# Fitting a nanobody to Fe2+ transport system protein A

The target is Fe2+ transport system protein A from an unclassified Rhodospirillaceae bacterium, or possibly one domain of it. The binder is a 126-residue nanobody. Every structure and outcome here is a computed prediction, not a measurement.

Target sequence: MQNSQMEALTLADLGPGQSGCVVKVADDALGHNLAAMGLVRGATVSLNRTAPMGNPRIYAIKGYQLSLRNEDARKVLLRLS

Starting nanobody: QVQLVESGGGPVEAGGSLRLSCAASGRTADRYAYAWFRQAPGKEREFLSVLIGSYDIISIADSVKGRFTMSRDPAKITVYLQMNGLKPEDTAVYYCAAVAEEDAPYLFDPSSYDDWGQGTQVTVSS

The two are predicted to dock like this:
């Protein structure tokens, strides 16, 4: 296992009411679209609520609510804040 | 280029509900973002909601969260804005807008959108 980067958290790892700061988003079309919605390095994001089945989850970014499926949220790396 | 036609506006009593539709037609890219904006008299266009259909990503402005919901019927290339608990402050012309997903630099800004509908008037009486 190279350099153990498994210590990084993803957006999907947030618990209720927790906040994180975006460290990295996937370098692909999804990442481009998330950046266009303000989900960029340095942005603060928190978990607002979860659908009854646990997926998708509703996240809060300053001024907006963002609905993401867990598979897409796992592509957003965070640092807890 | 897409052609966008809004419908479903009209007068409504405070506390009431309306469902706006935006029908897309013409030559479309495979991947489009669709947004709803509104403009009250004397004000600038206000972002309400955006949908990126390729990933089922929806964002909605805090000012209308819990009252407005965006959705889409991909089979008909139609997006909807369900508006509940309407207030006189919601009186405005409501616009649908579209942009190819790869071309949008910031989806909350009206200047990012290439195609706009004609608008539909919503008037909420007290």
């Amino acid at each position: 296992m190279q350099n153990s980067q498994m210590e990084a958290l993803t957006l999907a790892d947030l618990g209720p009411g927790q906040s994180g700061c975006v460290v990295k988003v996937a370098d692909d079309a999804l990442g481009h679209n998330l950046a266009a919605m303000g989900l960029v390095r340095g942005a603060t994001v928190s978990l607002n609520r979860t659908a009854p089945m646990g997926n998708p989850r509703i996240y809060a970014i300053k001024g907006y609510q963002l609905s993401l499926r867990n598979e897409d949220a796992r592509k957003v790396l965070l640092r807890l804040s | 280029q897409v052609q966008l036609v809004e419908s479903g506006g009209g007068p409504v009593e405070a506390g009431g509900s309306l469902r706006l539709s935006c029908a897309a037609s013409g030559r479309t890219a495979d991947r489009y973002a669709y947004a709803w904006f509104r403009q009250a008299p004397g004000k600038e266009r206000e972002f309400l909601s955006v949908l990126i259909g390729s990933y089922d990503i929806i964002s909605i402005a805090d000012s209308v969260k819990g009252r407005f919901t965006m959705s889409r019927d991909p089979a008909k290339i139609t997006v909807y804005l369900q508006m509940n608990g309407l207030k006189p402050e919601d009186t405005a012309v409501y616009y649908c807008a579209a942009v190819a997903e790869e071309d949008a630099p910031y989806l909350f800004d009206p200047s990012s959108y290439d195609d706009w509908g004609q608008g539909t008037q919503v008037t909420v009486s007290s």

Numbering runs sequentially along each chain, without an antibody scheme.

The nanobody sits across a helix and a strand of the target. On the helix side, its CDR2 residues V50, I52, Y55 and I57 and CDR3 residues L107 and F108 cover a patch formed by target A29, L30, N33, A36 and M37. On the strand side, the backbones of binder I58, I60 and D62 hydrogen-bond to those of target S67, Q65 and G63, while framework F47 rests against target Y64.

Each design mutates the baseline, meaning the best design so far.

## Around the target's M37

The first design combines I57L and F108L. Both original residues lean on target M37, with I57 also reaching target L68 and F108 target Y64. The short version: much worse predicted binding. The model no longer places the nanobody with confidence. Leucine keeps both sites hydrophobic, so shape may matter, though the two effects can't be separated.

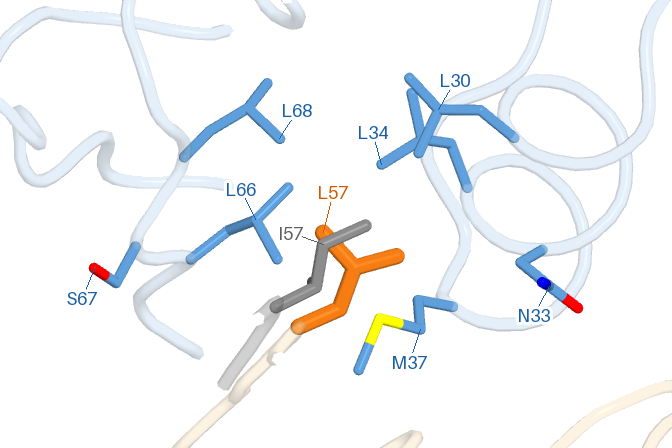
I57L near target L34, M37 and L68, with the old side chain gray, the new one orange and target residues blue. Only one of the repeated predictions is pictured each time, with dashes for its possible hydrogen bonds; the text goes by what most predictions agree on, which may be fewer bonds.

Next come A104L, at a CDR3 residue that grazes target H32 and A36, and F108Q, which replaces the ring against target M37 and Y64. In silico, affinity declines sharply, and no reliable pose emerges. Glutamine may be too polar for its neighbors, or leucine too bulky beside the helix.

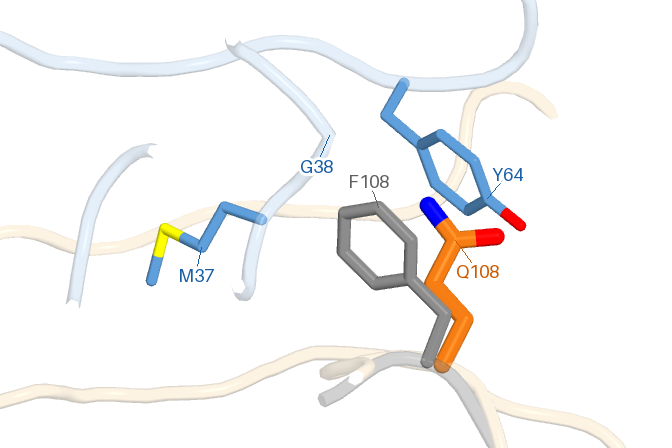
F108Q laid onto the earlier pose, with target M37, G38 and Y64.

L107 packs against target A36 and M37 and shares a backbone hydrogen bond with A36. As for L107T, the binder is predicted to end up binding worse, with its placement uncertain. Threonine probably brings an unwelcome hydroxyl to a nonpolar contact.

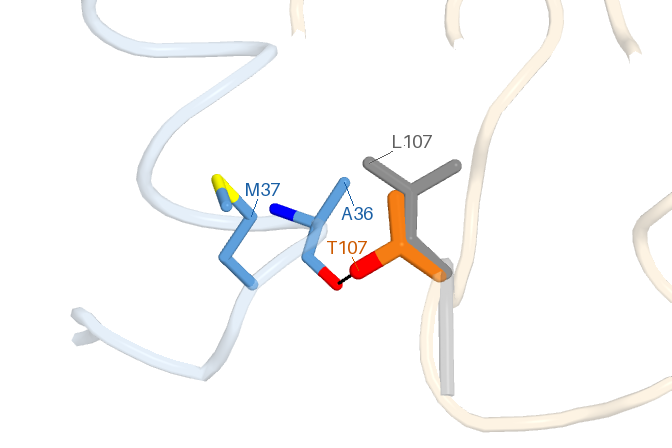
L107T beside target A36 and M37.

R31T changes a CDR1 residue that only brushes target A29, and I57H comes with it, at the contact with target M37 and L68. The short version: binding is predicted to be far weaker. The pose is too uncertain to read. A polar histidine among hydrophobic side chains is a plausible cause, but R31T may contribute.

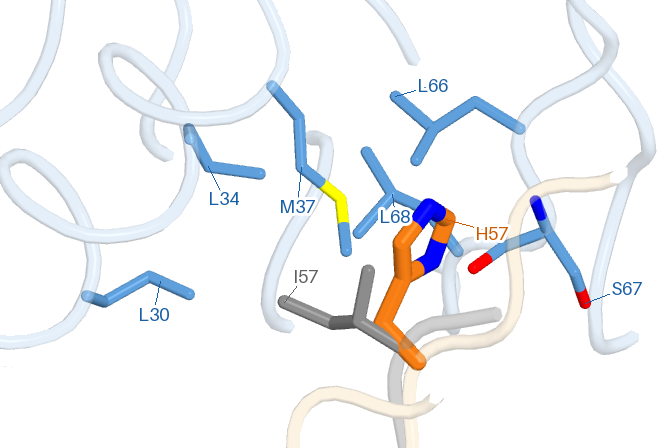
I57H laid onto the earlier pose, near target L34, M37 and L68.

## The rim of the interface

A104I and P105A alter neighbors in CDR3. Both original residues skim target A36, and A104 also skims target H32. Computed affinity falls below the baseline's, again without a dependable pose. Both designs that enlarge A104 fare poorly, which hints at limited room, although each carries another mutation.

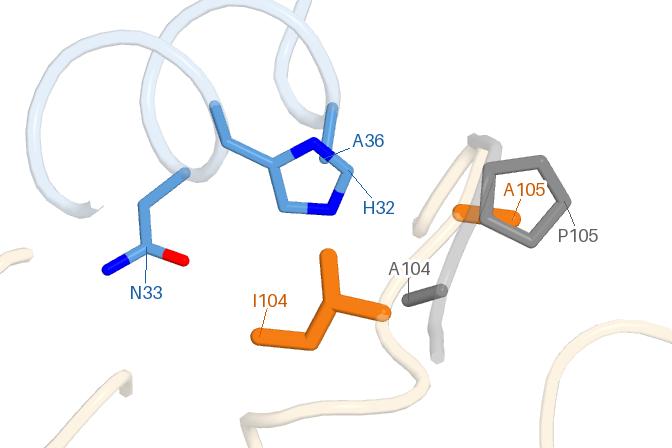
A104I and P105A beside target H32, N33 and A36.

D56, in CDR2, makes only glancing contact with target S67. With D56G, the binder is expected to bind much worse, and the model cannot settle on a pose. So light a contact doesn't explain this. Glycine may loosen the loop, or the aspartate's charge may be useful near target R69.

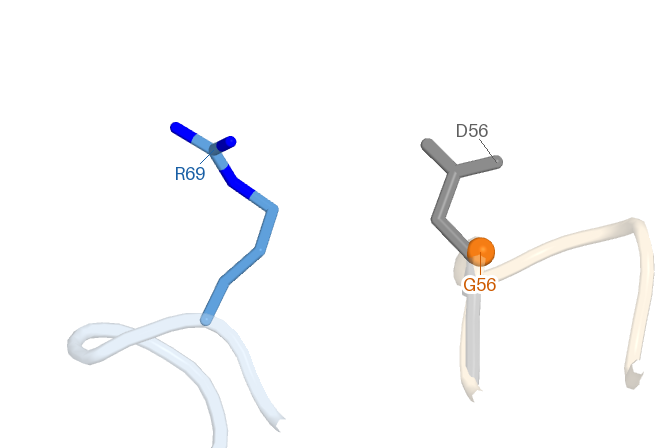
D56G near target R69.

Y106D replaces a CDR3 ring that lightly touches target A36, G38 and Y64. The short version: better predicted binding, so this becomes the baseline. D106 just grazes target A36, and binder V50 and S59 stop packing on target M37. The contacts offer no clear reason, but perhaps the bulky ring was hindering the loop's fit.

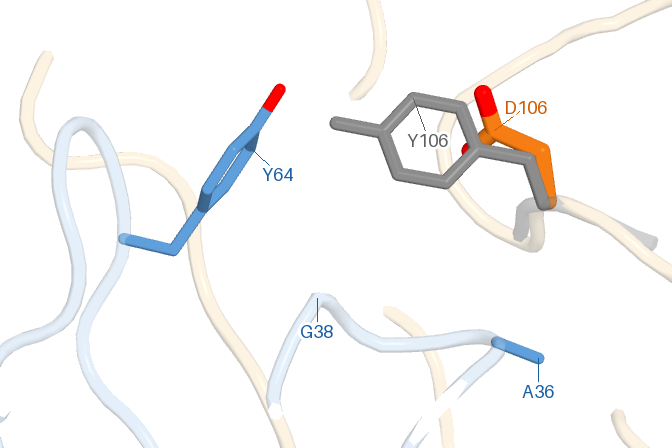
Y106D with target A36, G38 and Y64.

In this baseline, R31 has no lasting contact with the target. In silico, the R31Y variant's affinity declines. The tyrosine finds no steady partner either, so any effect is presumably indirect, through charge or loop shape.

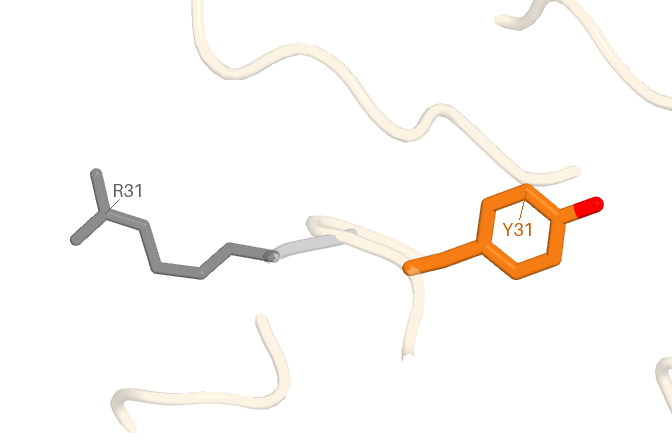
R31Y, with the old binder laid onto the new pose and no target residue close enough to draw.

## CDR3 along the target helix

E102R reverses a charge at a position with no steady target contact, and P105S replaces the proline skimming target A36. The binder ends up with better predicted binding, and both mutations join the baseline. The backbones of R102 and its neighbor E101 now hydrogen-bond to target H32, while S105 still only skims A36. Binder V50 and S59 regain their packing on target M37. Since the new bonds use the main chain, the loop probably sits better against the helix, though neither mutation can be credited alone.

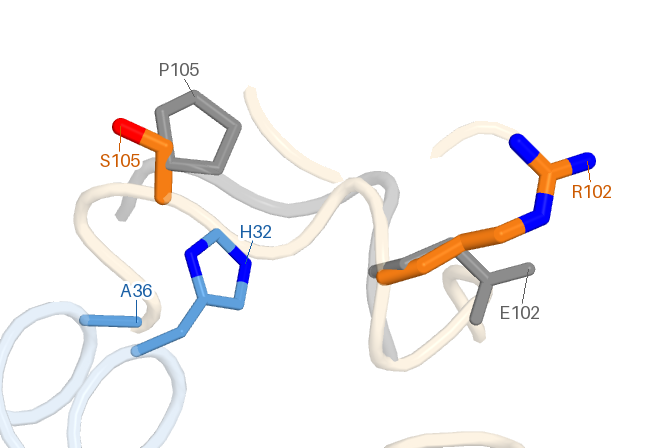
E102R and P105S beside target H32 and A36.

I52V trims a CDR2 side chain lying against target N33 and M37, while F108Y adds a hydroxyl to the ring against target M37 and Y64. The short version: binding is predicted to be stronger, and the pair carries forward. V52 keeps the same partners. Y108 keeps its packing and adds a hydrogen bond to the backbone of target M37, although binder V50 and S59 again lose their packing on that residue. The new bond is an appealing explanation, but the smaller valine could also help.

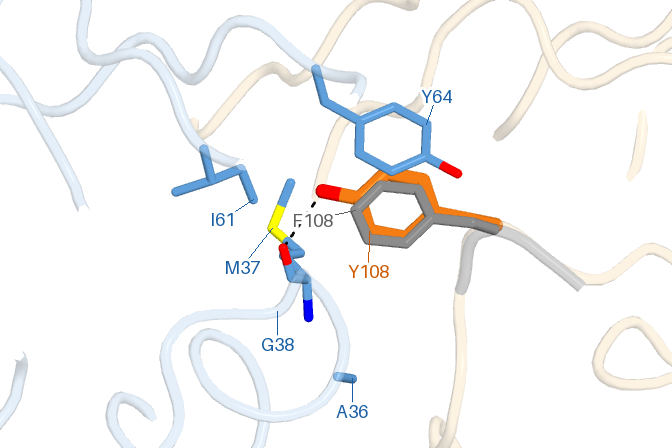
F108Y among target A36, M37, G38, I61 and Y64.

L107V revisits the leucine that now packs on target A36 and bonds to its backbone. In silico, affinity is on par with the baseline, which stays. Valine keeps both contacts and also packs on target M37, while binder S59 loses its hydrogen bond to the backbone of target Q65. Valine is shaped much like threonine, so the contrast with L107T suggests a preference for nonpolar side chains, with the caveat that the baselines differ.

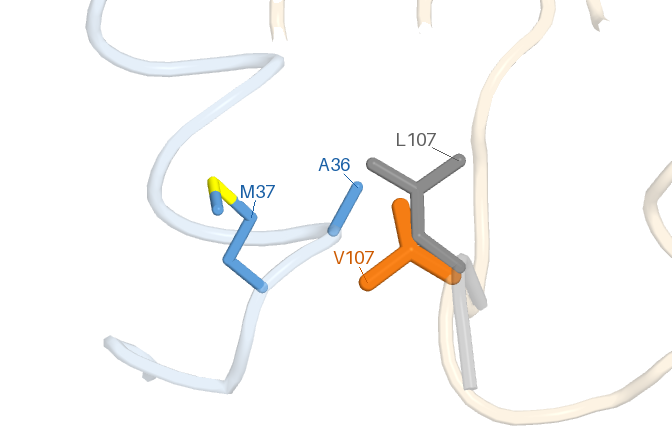
L107V beside target A36 and M37.

S105 only grazes target A36. As for S105R, the binder is predicted to bind about as well as before, and serine stays. The arginine brushes target A35 and A36, and probably has too little to grip to make a difference.

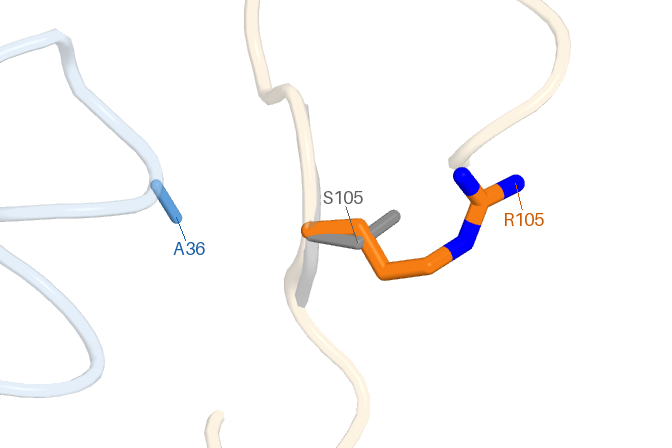
S105R next to target A36.

## CDR2 at the target's A29 and L30

Binder Y55 packs against target A29 and L30 and hydrogen-bonds to the L30 backbone. Y55D is paired with R102K, at a residue whose backbone bonds to target H32. The short version: worse predicted binding. D55 gives up the tyrosine's contacts and lies near the negatively charged target E71 and D72, while K102 only grazes H32. Binder I57 gains packing on target L34 and binder E101 a hydrogen bond to target N33. Repulsion and lost packing plausibly outweigh those gains, though the lysine may share the blame.

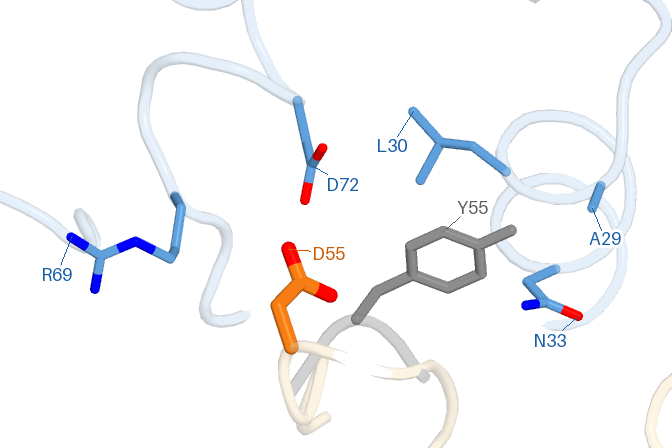
Y55D with target A29, L30, N33, R69 and D72.

Along the strand, I58L and S59Y change residues that hydrogen-bond to the backbones of target S67 and Q65, respectively. Modelled affinity drops steeply, and no trustworthy pose remains. A tyrosine may simply not fit where a small serine sat between the proteins, but this pair doesn't isolate it.

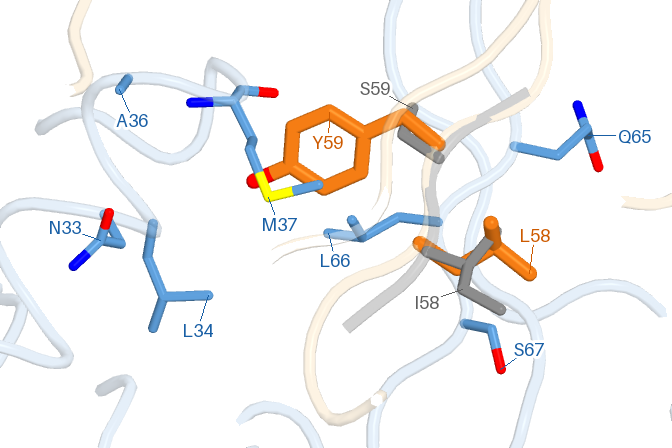
S59Y and I58L laid onto the earlier pose, near target M37, Q65, L66 and S67.

Y55I swaps the ring against target A29 and L30 for a branched hydrophobic side chain. The binder is expected to end up binding worse. Isoleucine packs on target L30 and N33, but loses A29 and the hydrogen bond. In CDR3, R102 lets go of target H32 and E101 bonds to target N33. Hydrophobicity alone seems insufficient at position 55, where reach may also count.

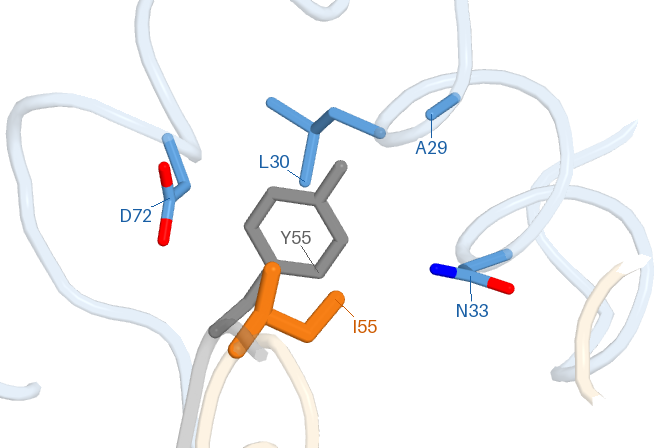
Y55I with target A29, L30, N33 and D72.

Y55V shortens the same side chain further, and S105F puts a ring where serine skims target A36. The short version: binding is expected to be much weaker. Valine packs only on target L30, phenylalanine merely grazes A36, and R102 and E101 change partners as they do with Y55I. Reduced coverage of the helix fits the result, though F105 may add its own cost.

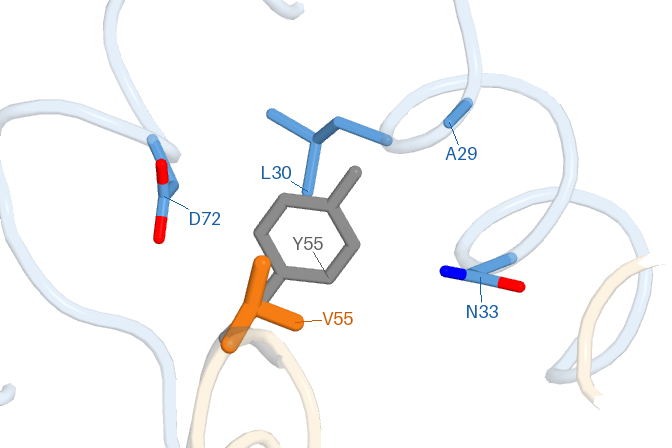
Y55V with target A29, L30, N33 and D72.

Y55M changes the contact with target A29 and L30 again, this time alongside S105R at the edge of target A36. In silico, affinity is level with the baseline, so neither mutation is kept. Methionine packs on both A29 and L30, and R105 brushes target H32, A35 and A36. The same CDR3 changes recur, and binder S59 loses its bond to target Q65. Since S105R alone is neutral, methionine seems an adequate stand-in. Reaching A29 may therefore matter more than the tyrosine's hydrogen bond.

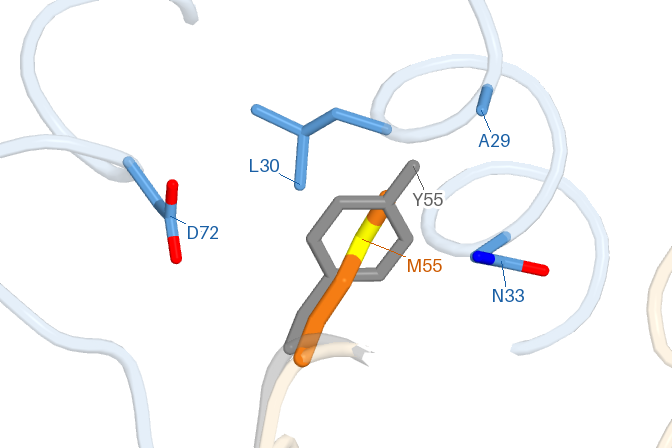
Y55M with target A29, L30, N33 and D72.

## The strand edge

I58L, at the backbone pairing with target S67, now comes with D106S, where the aspartate grazes target A36. Predicted binding ends up about the same, and the baseline holds. L58 preserves the pairing and S106 still grazes A36. Binder I57 gains packing on target L34, while binder I60 loses its packing on target Q65 and binder D62 its hydrogen bond to it. Leucine thus appears tolerable, which points to S59Y as the earlier pair's likelier problem. Position 106 doesn't seem to need a negative charge.

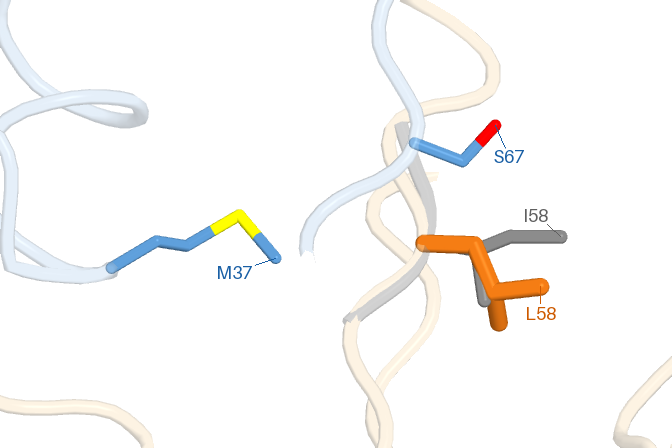
I58L beside target M37 and S67.

## The whole interface

The best design overall carries I52V, E102R, P105S, Y106D and F108Y. It is predicted to bind far better than the starting nanobody, with a confidently modelled interface.

Final nanobody: QVQLVESGGGPVEAGGSLRLSCAASGRTADRYAYAWFRQAPGKEREFLSVLVGSYDIISIADSVKGRFTMSRDPAKITVYLQMNGLKPEDTAVYYCAAVAERDASDLYDPSSYDDWGQGTQVTVSS

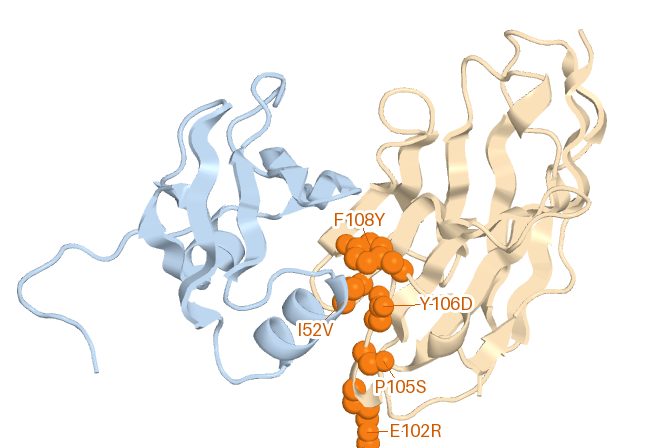
The final complex, with the target pale blue, the binder pale orange and the side chains that differ from the start as orange spheres.

The predictions favor a binder that covers the target's M37 patch with hydrophobic side chains: valine at 52, isoleucine at 57 and tyrosine at 108, whose hydroxyl can bond to the target backbone. Leucine or valine suits 107, against target A36. At 55, they favor a side chain long enough to reach both target A29 and L30, such as tyrosine or methionine.

Backbone bonds carry much of the rest. Binder positions 58, 60 and 62 pair with the target's strand edge, supported by a small S59 and by F47 against target Y64. Positions 101, 102 and 104 bond to target H32. Aspartate or serine appears to suit 106, while 105 accepts serine or arginine.

The predictions argue against glycine at 56, tyrosine at 31, threonine at 107 and short branched residues at 55. Judging only from paired mutations, they also discourage a negative charge at 55, bulk at 59 or 104, replacing I57, and giving up the aromatic ring at 108.